# Designing a minibinder for a desulfoferrodoxin domain

The target is the desulfoferrodoxin ferrous iron-binding domain-containing protein of Sulfurospirillum.

Target sequence: MPKIFSPQTFSPEEREARKDFIDKHTPYIYCDTALQKDVPSFVRVRVGREHAHIDDFNHYISTITLFDADHMLAKVELAACIVSTDERKGNAEVAFSIVPSKDIYHFNAQCYCTKHGLWQGEEVEVSVQ

Starting binder: MSPPRFRVNAEEIVKAARAFYEDAEVELEEADDNHLTFRINGRRVRIYLFDPPVHFAFPKLFFSGSEDEDEDED

The predicted pose of the binder on its target:
């Protein structure tokens, strides 16, 4: 089985030594922790909080996926950049528009780096009133 | 043939995407029951909507960093 990386898959020493590498691959969830049932809201997933990732023909973030616990809700696939050799850097982001229908969600996100594999961020618990 | 998970209004989705992205050029290339394919500033993006509560998704591509800046130092 392919390994899924996250900050927790690294030792405390490695997390400090490789903090840029880990951050630029980690999908972070930004969402209110309390939502209203049947009221539209956003769940944003951004790859990298403080560090940008390269966006090149053969090295880029190609996929961002949103889960509720173990259920895949939505997936976004990005094609490769059509212009290679630029040293473009940035943070891939997806705003998922949701209409809450359950009392609680356990949102989690994954992303895929074409060179450094599959990554997962921290779960975010969201209550719905 | 699978039933659609979401009903999709392509024109409303494109309008929402353009409102969400300030200066991005947004085109919807394909919309069907299983996925949407956008072109955002020339780059193809494919969106799969599997289950509620997700109704739409708006990817943001970060071409704004195309200027040559040293953001990573050794």
């Amino acid at each position: 089985m392919p390994k899924i990386f996250s900050p927790q898959t690294f030792s405390p020493e490695e997390r400090e030594a490789r903090k840029d590498f880990i951050d630029k691959h980690t999908p972070y969830i930004y969402c209110d922790t309390a939502l209203q049932k049947d009221v539209p809201s956003f769940v944003r997933v951004r790859v990298g909080r403080e560090h940008a990732h390269i966006d090149d023909f053969n090295h880029y973030i190609s996929t961002i996926t949103l889960f509720d616990a173990d259920h895949m809700l939505a997936k976004v696939e990005l094609a490769a950049c059509i212009v290679s050799t630029d040293e473009r850097k940035g943070n891939a982001e997806v705003a998922f528009s949701i209409v809450p229908s359950k009392d609680i969600y356990h949102f989690n996100a994954q992303c895929y780096c074409t060179k450094h594999g599959l990554w997962q961020g921290e779960e975010v618990e969201v209550s719905v009133q | 043939m699978s039933p659609p998970r979401f009903r999709v209004n392509a024109e409303e989705i494109v309008k929402a995407a353009r409102a969400f992205y300030e200066d991005a050029e947004v085109e919807l290339e394909e919309a069907d029951d299983n996925h949407l394919t956008f072109r955002i500033n020339g780059r193809r993006v494919r969106i799969y909507l599997f289950d509620p509560p997700v109704h739409f998704a708006f990817p943001k591509l970060f071409f704004s960093g195309s200027e040559d800046e040293d953001e990573d130092e050794d």

Every structure and every effect on binding described here is a computed prediction, not a measurement.

## The paired strands

Q: The first step makes F20W+F56I in the starting binder, our initial parent. Binder F20 rests on target A95, and binder F56 shares a backbone hydrogen bond with target S97. How would the edited binder fare?

A: Likely on par with the parent, which stays. Both contacts survive, and binder F62 gains one with target E93. Backbone pairing apparently needs no ring at 56.

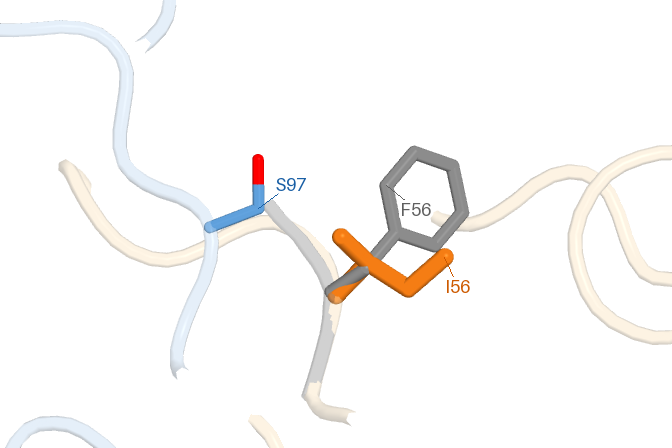
F56I beside target S97, with the old side chain gray, the new one orange and target residues blue. In every panel, a dashed line is a polar contact in that particular model; the text follows the consensus of the predictions, so the two can differ.

Q: Binder F58 lies against target F42 and pairs its backbone with target A95, while binder G65 has no steady partner. Does F58G+G65Y weaken predicted binding?

A: Yes. Binder G58 only grazes target A95, and binder Y65 meets target V83. The pose shifts, and binder R43 and D51 lose polar contacts. Glycine removes the ring and may loosen the strand, though either edit could be responsible.

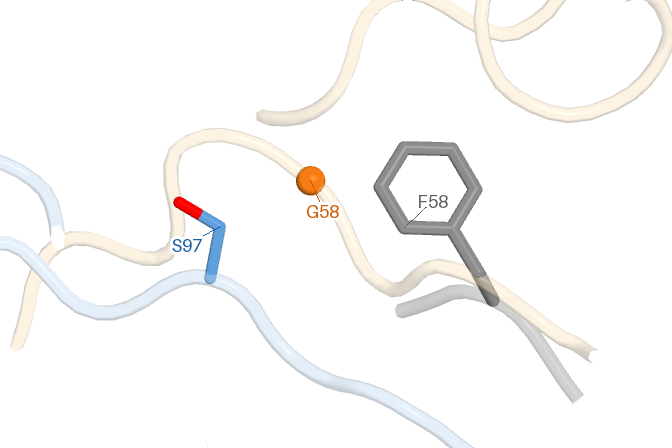
F58G near target S97, with the old binder laid onto the new pose.

Q: Binder L49 brushes target L73 and A74, and binder F58 contacts target F42 and A95. Is predicted binding up, down or flat after L49K+F58E?

A: Far down. Both positions keep their contacts, but binder P59 leaves target V76. Both edits put charge beside nonpolar groups, which probably offer little in return for the water it must shed.

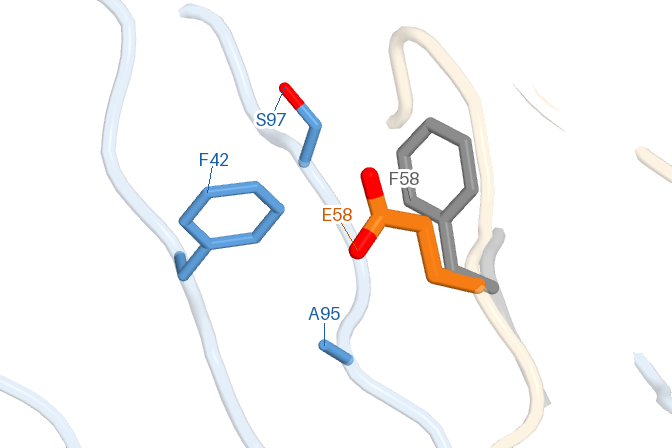
F58E with target F42, A95 and S97.

Q: Binder R46 pairs its backbone with target E77, and binder A57 sits against target F96. How would R46P+A57F fare?

A: Likely far worse than the parent. The binder cannot be placed reliably, so any explanation is tentative. Proline lacks the backbone NH used in strand pairing, and phenylalanine may not fit where alanine does.

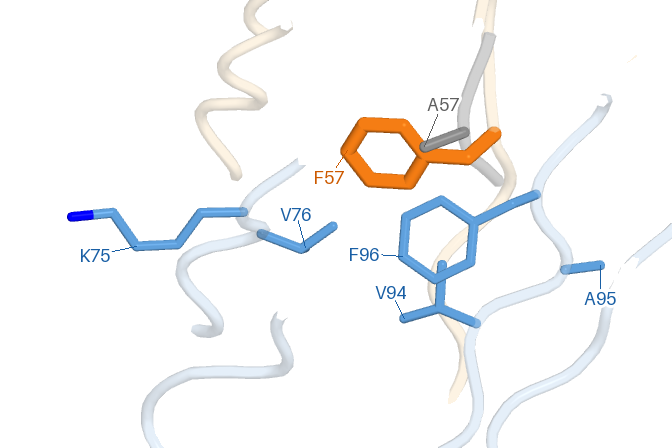
A57F among target K75, V76, V94, A95 and F96.

## Strand side chains and flanking loops

Q: Binder Y48 pairs with target K75 and leans on both it and target E77, while binder E71 grazes target K89. Does Y48E+E71R make the binder less effective?

A: No, it is predicted to be about equally effective, and the parent stays. Binder E48 keeps the backbone bond but sits near the like charge of target E77. Binder R71 forms a salt bridge with target E87, so a loss and a gain may cancel.

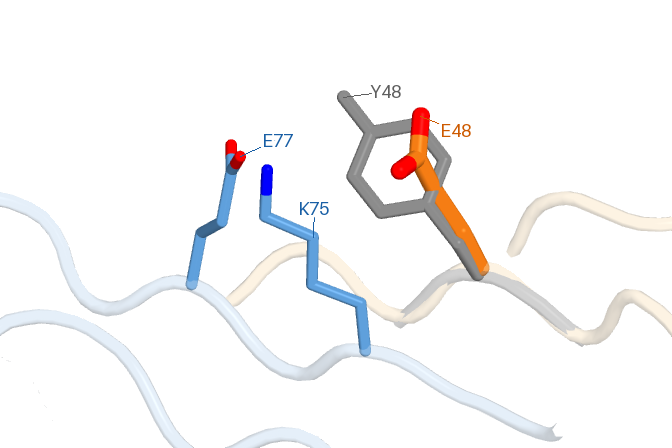
Y48E beside target K75 and E77.

Q: Binder F50 covers target M72, L73 and A74, with a backbone bond to L73. Binder F62 touches target N91. Up, down or flat after F50L+F62H?

A: Flat in the prediction, so neither edit is kept. Binder L50 reproduces the ring's contacts, suggesting that an aliphatic side chain suffices. Binder H62 adds hydrogen bonds to target N91 and E93, without evident benefit.

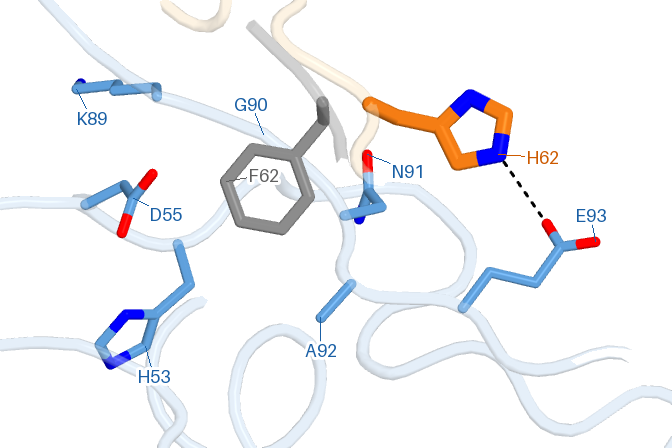
F62H with target N91, E93 and their neighbors.

Q: Binder A57 touches target F96, and binder D72 forms a salt bridge with target K89. How would A57G+D72N fare?

A: Likely worse than the parent. Binder G57 only skims target A95, F96 and S97, and binder N72 has no steady partner. Losing the methyl group, the charge or both could explain the decline.

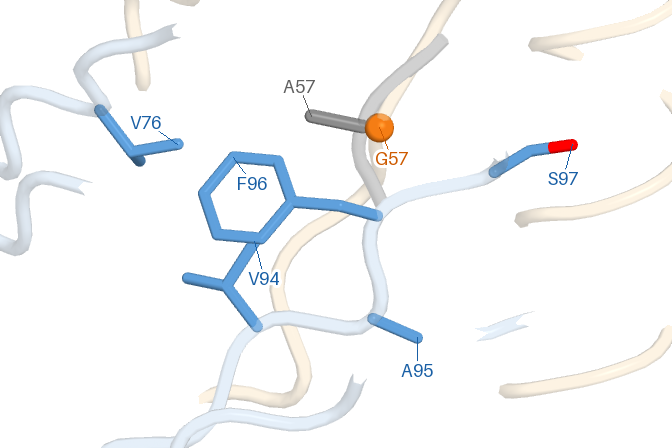
A57G near target V76, A95, F96 and S97.

Q: Binder H55 pairs its backbone with target S97, and binder E71 lightly touches target K89. Does H55Y+E71D weaken binding?

A: No, predicted binding holds about level, and the parent stays. Binder Y55 keeps the pairing and spreads over target S97, I98 and V99, while binder D71 makes no lasting contact. Extra coverage here seems to add little.

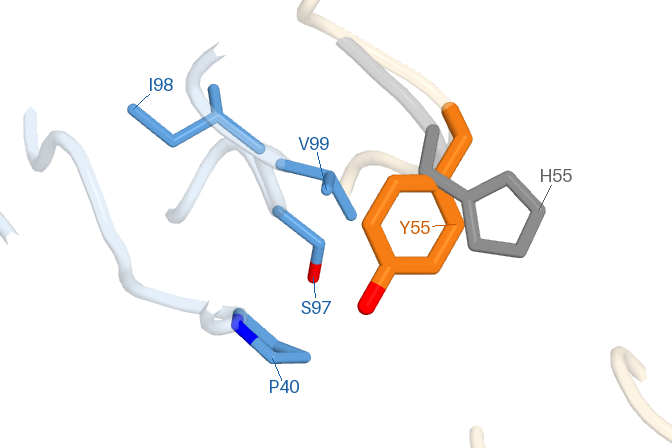
H55Y with target P40, S97, I98 and V99.

Q: Binder F50 spans target M72 through A74, and binder F62 meets target N91. Up, down or flat after F50V+F62Y?

A: Predicted flat, leaving the parent in place. Binder V50 keeps the backbone bond but no longer reaches target A74. Binder Y62 only brushes target G90, N91 and E93. Neither lost contact appears essential.

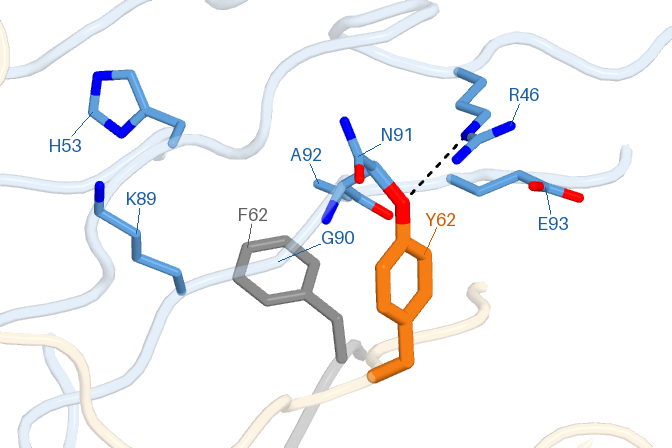
F62Y near target G90, N91 and E93.

## The loop between the strands

Q: Binder D51 and H55 make backbone bonds with target L73 and S97, respectively. How would D51S+H55K fare?

A: Likely better, and this design becomes the parent. Both bonds persist, binder S51 nestles against target L73, and binder K55 lies along target V99, although binder F62 leaves target N91. A small neutral residue may suit the nonpolar leucine better than aspartate does, and lysine's hydrocarbon stem can cover valine. Neither edit can be credited alone.

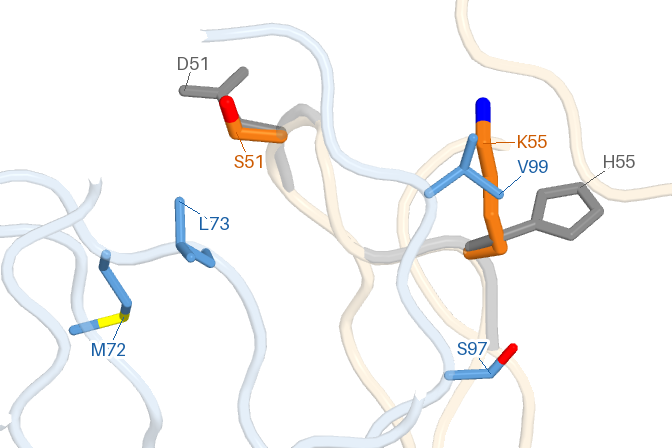
D51S and H55K with target M72, L73, S97 and V99.

Q: Binder P53 touches target L73, I98 and Y105 and makes a backbone bond with target V99. Binder P59 rests on target V76. Does P53F+P59G weaken binding?

A: Yes, it is predicted to. Binder F53 keeps the bond but trades its other partners for target S101, and binder G59 only grazes target E93 and V94. Lost packing and added flexibility may outweigh new contacts at binder V54 and F56.

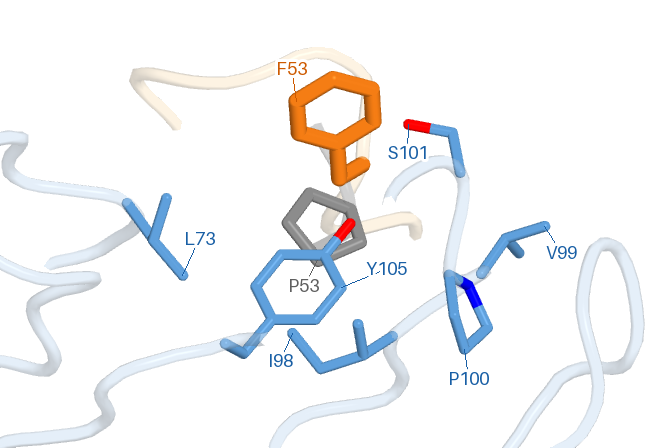
P53F with target L73, I98, V99, S101 and Y105.

Q: Binder V54 sits against target L73 and A74, and binder K60 pairs its backbone with target E93. Up, down or flat after V54Y+K60A?

A: Predicted binding is far down. Binder A60 keeps its pairing, and binder Y54 hydrogen-bonds to target L73's backbone and touches target I98. However, binder S51 loses its bond to target L73, and binder P59 leaves target V76. The large ring may disturb the loop, though removing the lysine could also matter.

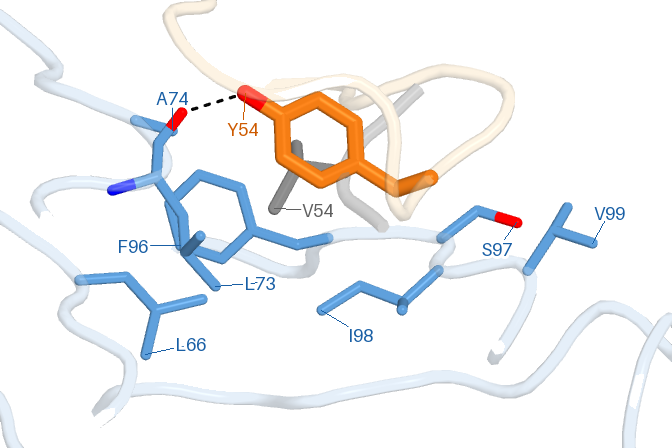
V54Y among target L73, A74, F96 and I98.

Q: Binder S51 touches and hydrogen-bonds to target L73, and binder F56 pairs with target S97. How would S51Y+F56K fare?

A: Likely worse than the parent. Both positions keep these contacts, while binder Y48 loses a hydrogen bond to target E77. The contacts do not clearly explain the decline, though bulk at 51 or charge at 56 might.

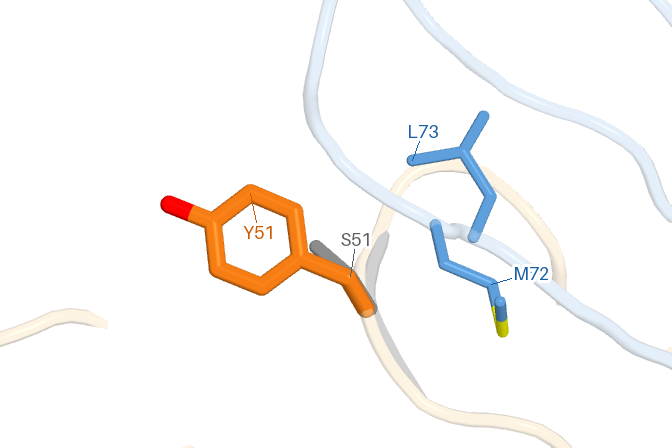
S51Y beside target M72 and L73.

Q: Binder F50 covers target M72 through A74, and binder P52 brushes target L73. Does F50I+P52W make the binder less effective?

A: Yes, by prediction. Binder I50 loses target A74, and binder W52 still only brushes target L73. Valine at 50 lost the same contact with no overall decline, so suspicion falls on replacing a proline that may shape the loop.

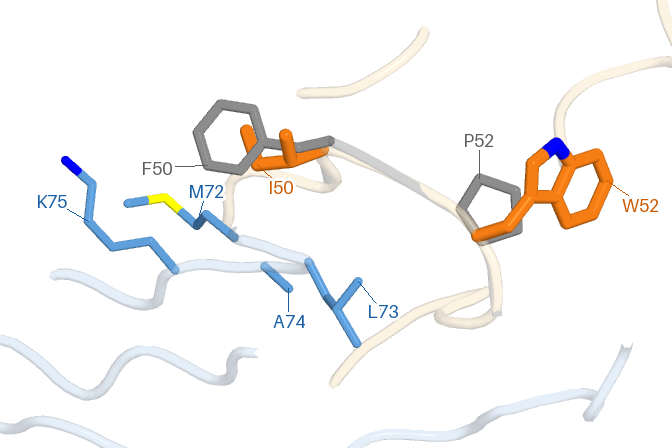
F50I and P52W with target M72, L73, A74 and K75.

## The tail and the interstrand loop

Q: In the current parent, binder F63 touches target D55 and K89, and binder S64 makes a backbone bond with target K89. Up, down or flat after F63Y+S64D?

A: Predicted flat, so the parent stays. Binder Y63 hydrogen-bonds to target D55 and touches target R88, and binder D64 keeps the backbone bond. These charged surroundings seem to accept polar groups without rewarding them.

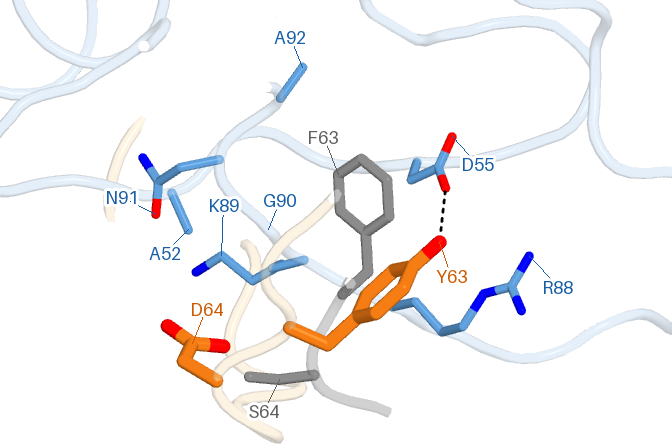
F63Y and S64D near target D55, R88 and K89.

Q: Binder S51 and S64 make backbone bonds with target L73 and K89, respectively. How would S51V+S64E fare?

A: Likely far worse than the parent. Both bonds disappear, although binder V51 still touches target L73. Binder Y48 also loses its hydrogen bond to target E77. Branched valine may resist the backbone shape that aspartate, serine and tyrosine allow at 51, but the edits cannot be separated.

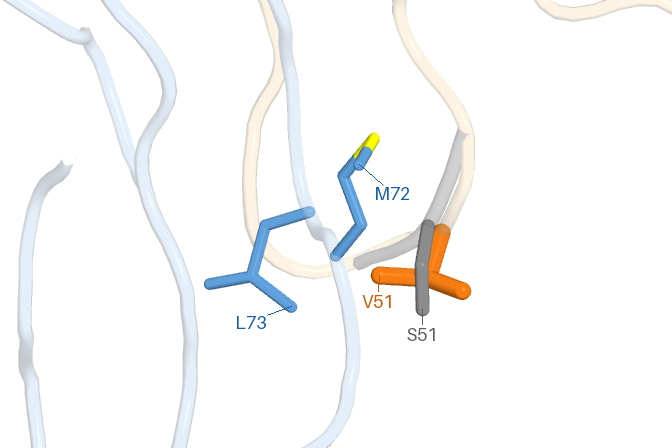
S51V beside target M72 and L73.

Q: Binder F50 lies over target M72 through A74, and binder S66 grazes target R88. Does F50Y+S66L weaken binding?

A: No, the prediction is about level, and the parent stays. Binder Y50 keeps all of phenylalanine's contacts, and binder L66 only skims target K89 and G90. The added hydroxyl appears tolerated.

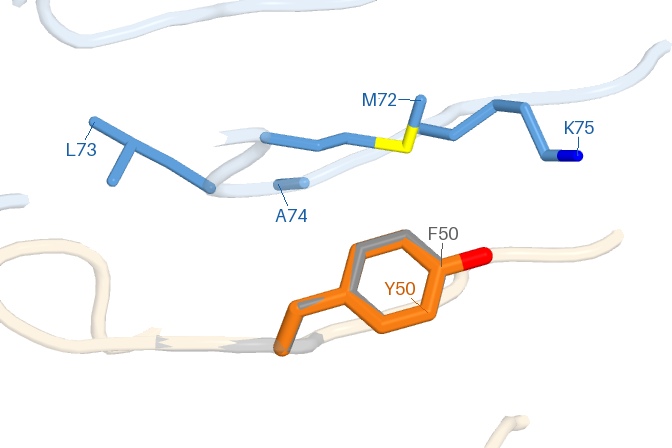
F50Y with target M72, L73, A74 and K75.

Q: Binder P53 touches target L73, I98 and Y105 and bonds to target V99's backbone, while binder F56 pairs with target S97. Up, down or flat after P53D+F56Y?

A: Predicted binding is up, and both edits are kept. The backbone bonds remain, binder D53 hydrogen-bonds to target S101 and Y105, and binder Y56 lies against target F42 and S97. The pose shifts: binder F58 leaves target F42, and binder R43 exchanges polar contacts with target D55 and A79 for contact with target I82. Aspartate plausibly suits the target's hydroxyl groups, though tyrosine may contribute too.

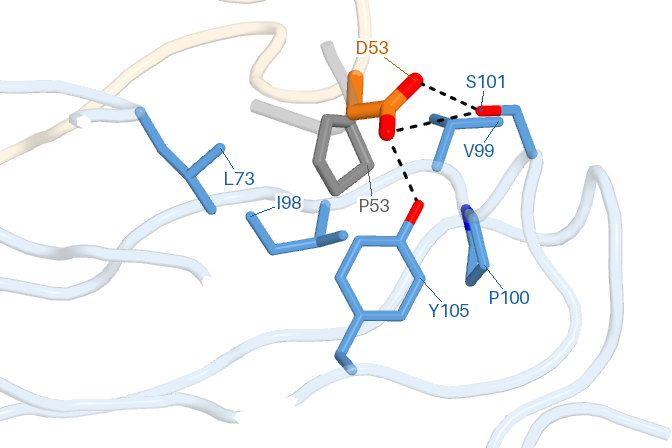
P53D with target V99, S101, Y105 and their neighbors.

## What the target wants

The best design carries D51S+P53D+H55K+F56Y. It is predicted to bind far better than the starting binder, with a confidently modelled interface.

Final binder: MSPPRFRVNAEEIVKAARAFYEDAEVELEEADDNHLTFRINGRRVRIYLFSPDVKYAFPKLFFSGSEDEDEDED

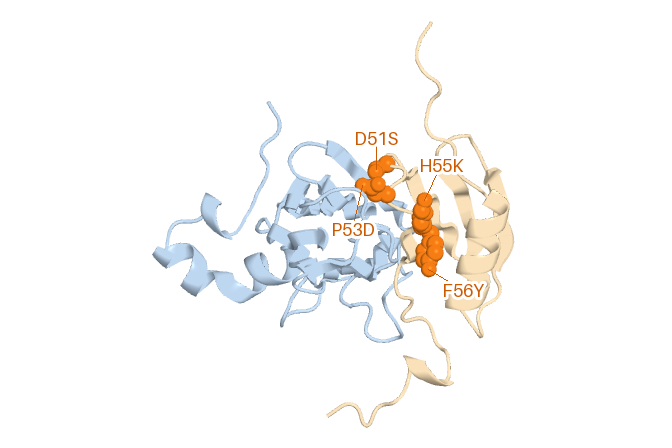
The final complex, with the target pale blue, the binder pale orange and side chains that differ from the start as orange spheres.

The predictions favor intact backbone pairing along two stretches. Binder R44, R46, Y48, F50 and S51 follow target A79 to L73, while binder D53, K55, Y56, F58 and K60 follow target V99 to E93.

Since edits come in pairs, side-chain preferences are inferences. In the binder, the predictions favor serine at 51 with lysine at 55, and aspartate at 53, facing the target's hydroxyls, with tyrosine at 56. They also favor keeping compact nonpolar residues at 54 and 57, phenylalanine at 58, and prolines at 52 and 59. Binder position 50 accepts several hydrophobic or aromatic residues, and new contacts at 62, 63 and 71 bring no net gain.

The predictions argue against proline at binder 46, glycine at 57 through 59, large rings at 52 through 54 or at 57, and charge at 49 or 58. Edits that cost the loop its backbone bond from binder 51 to target L73 are also best avoided.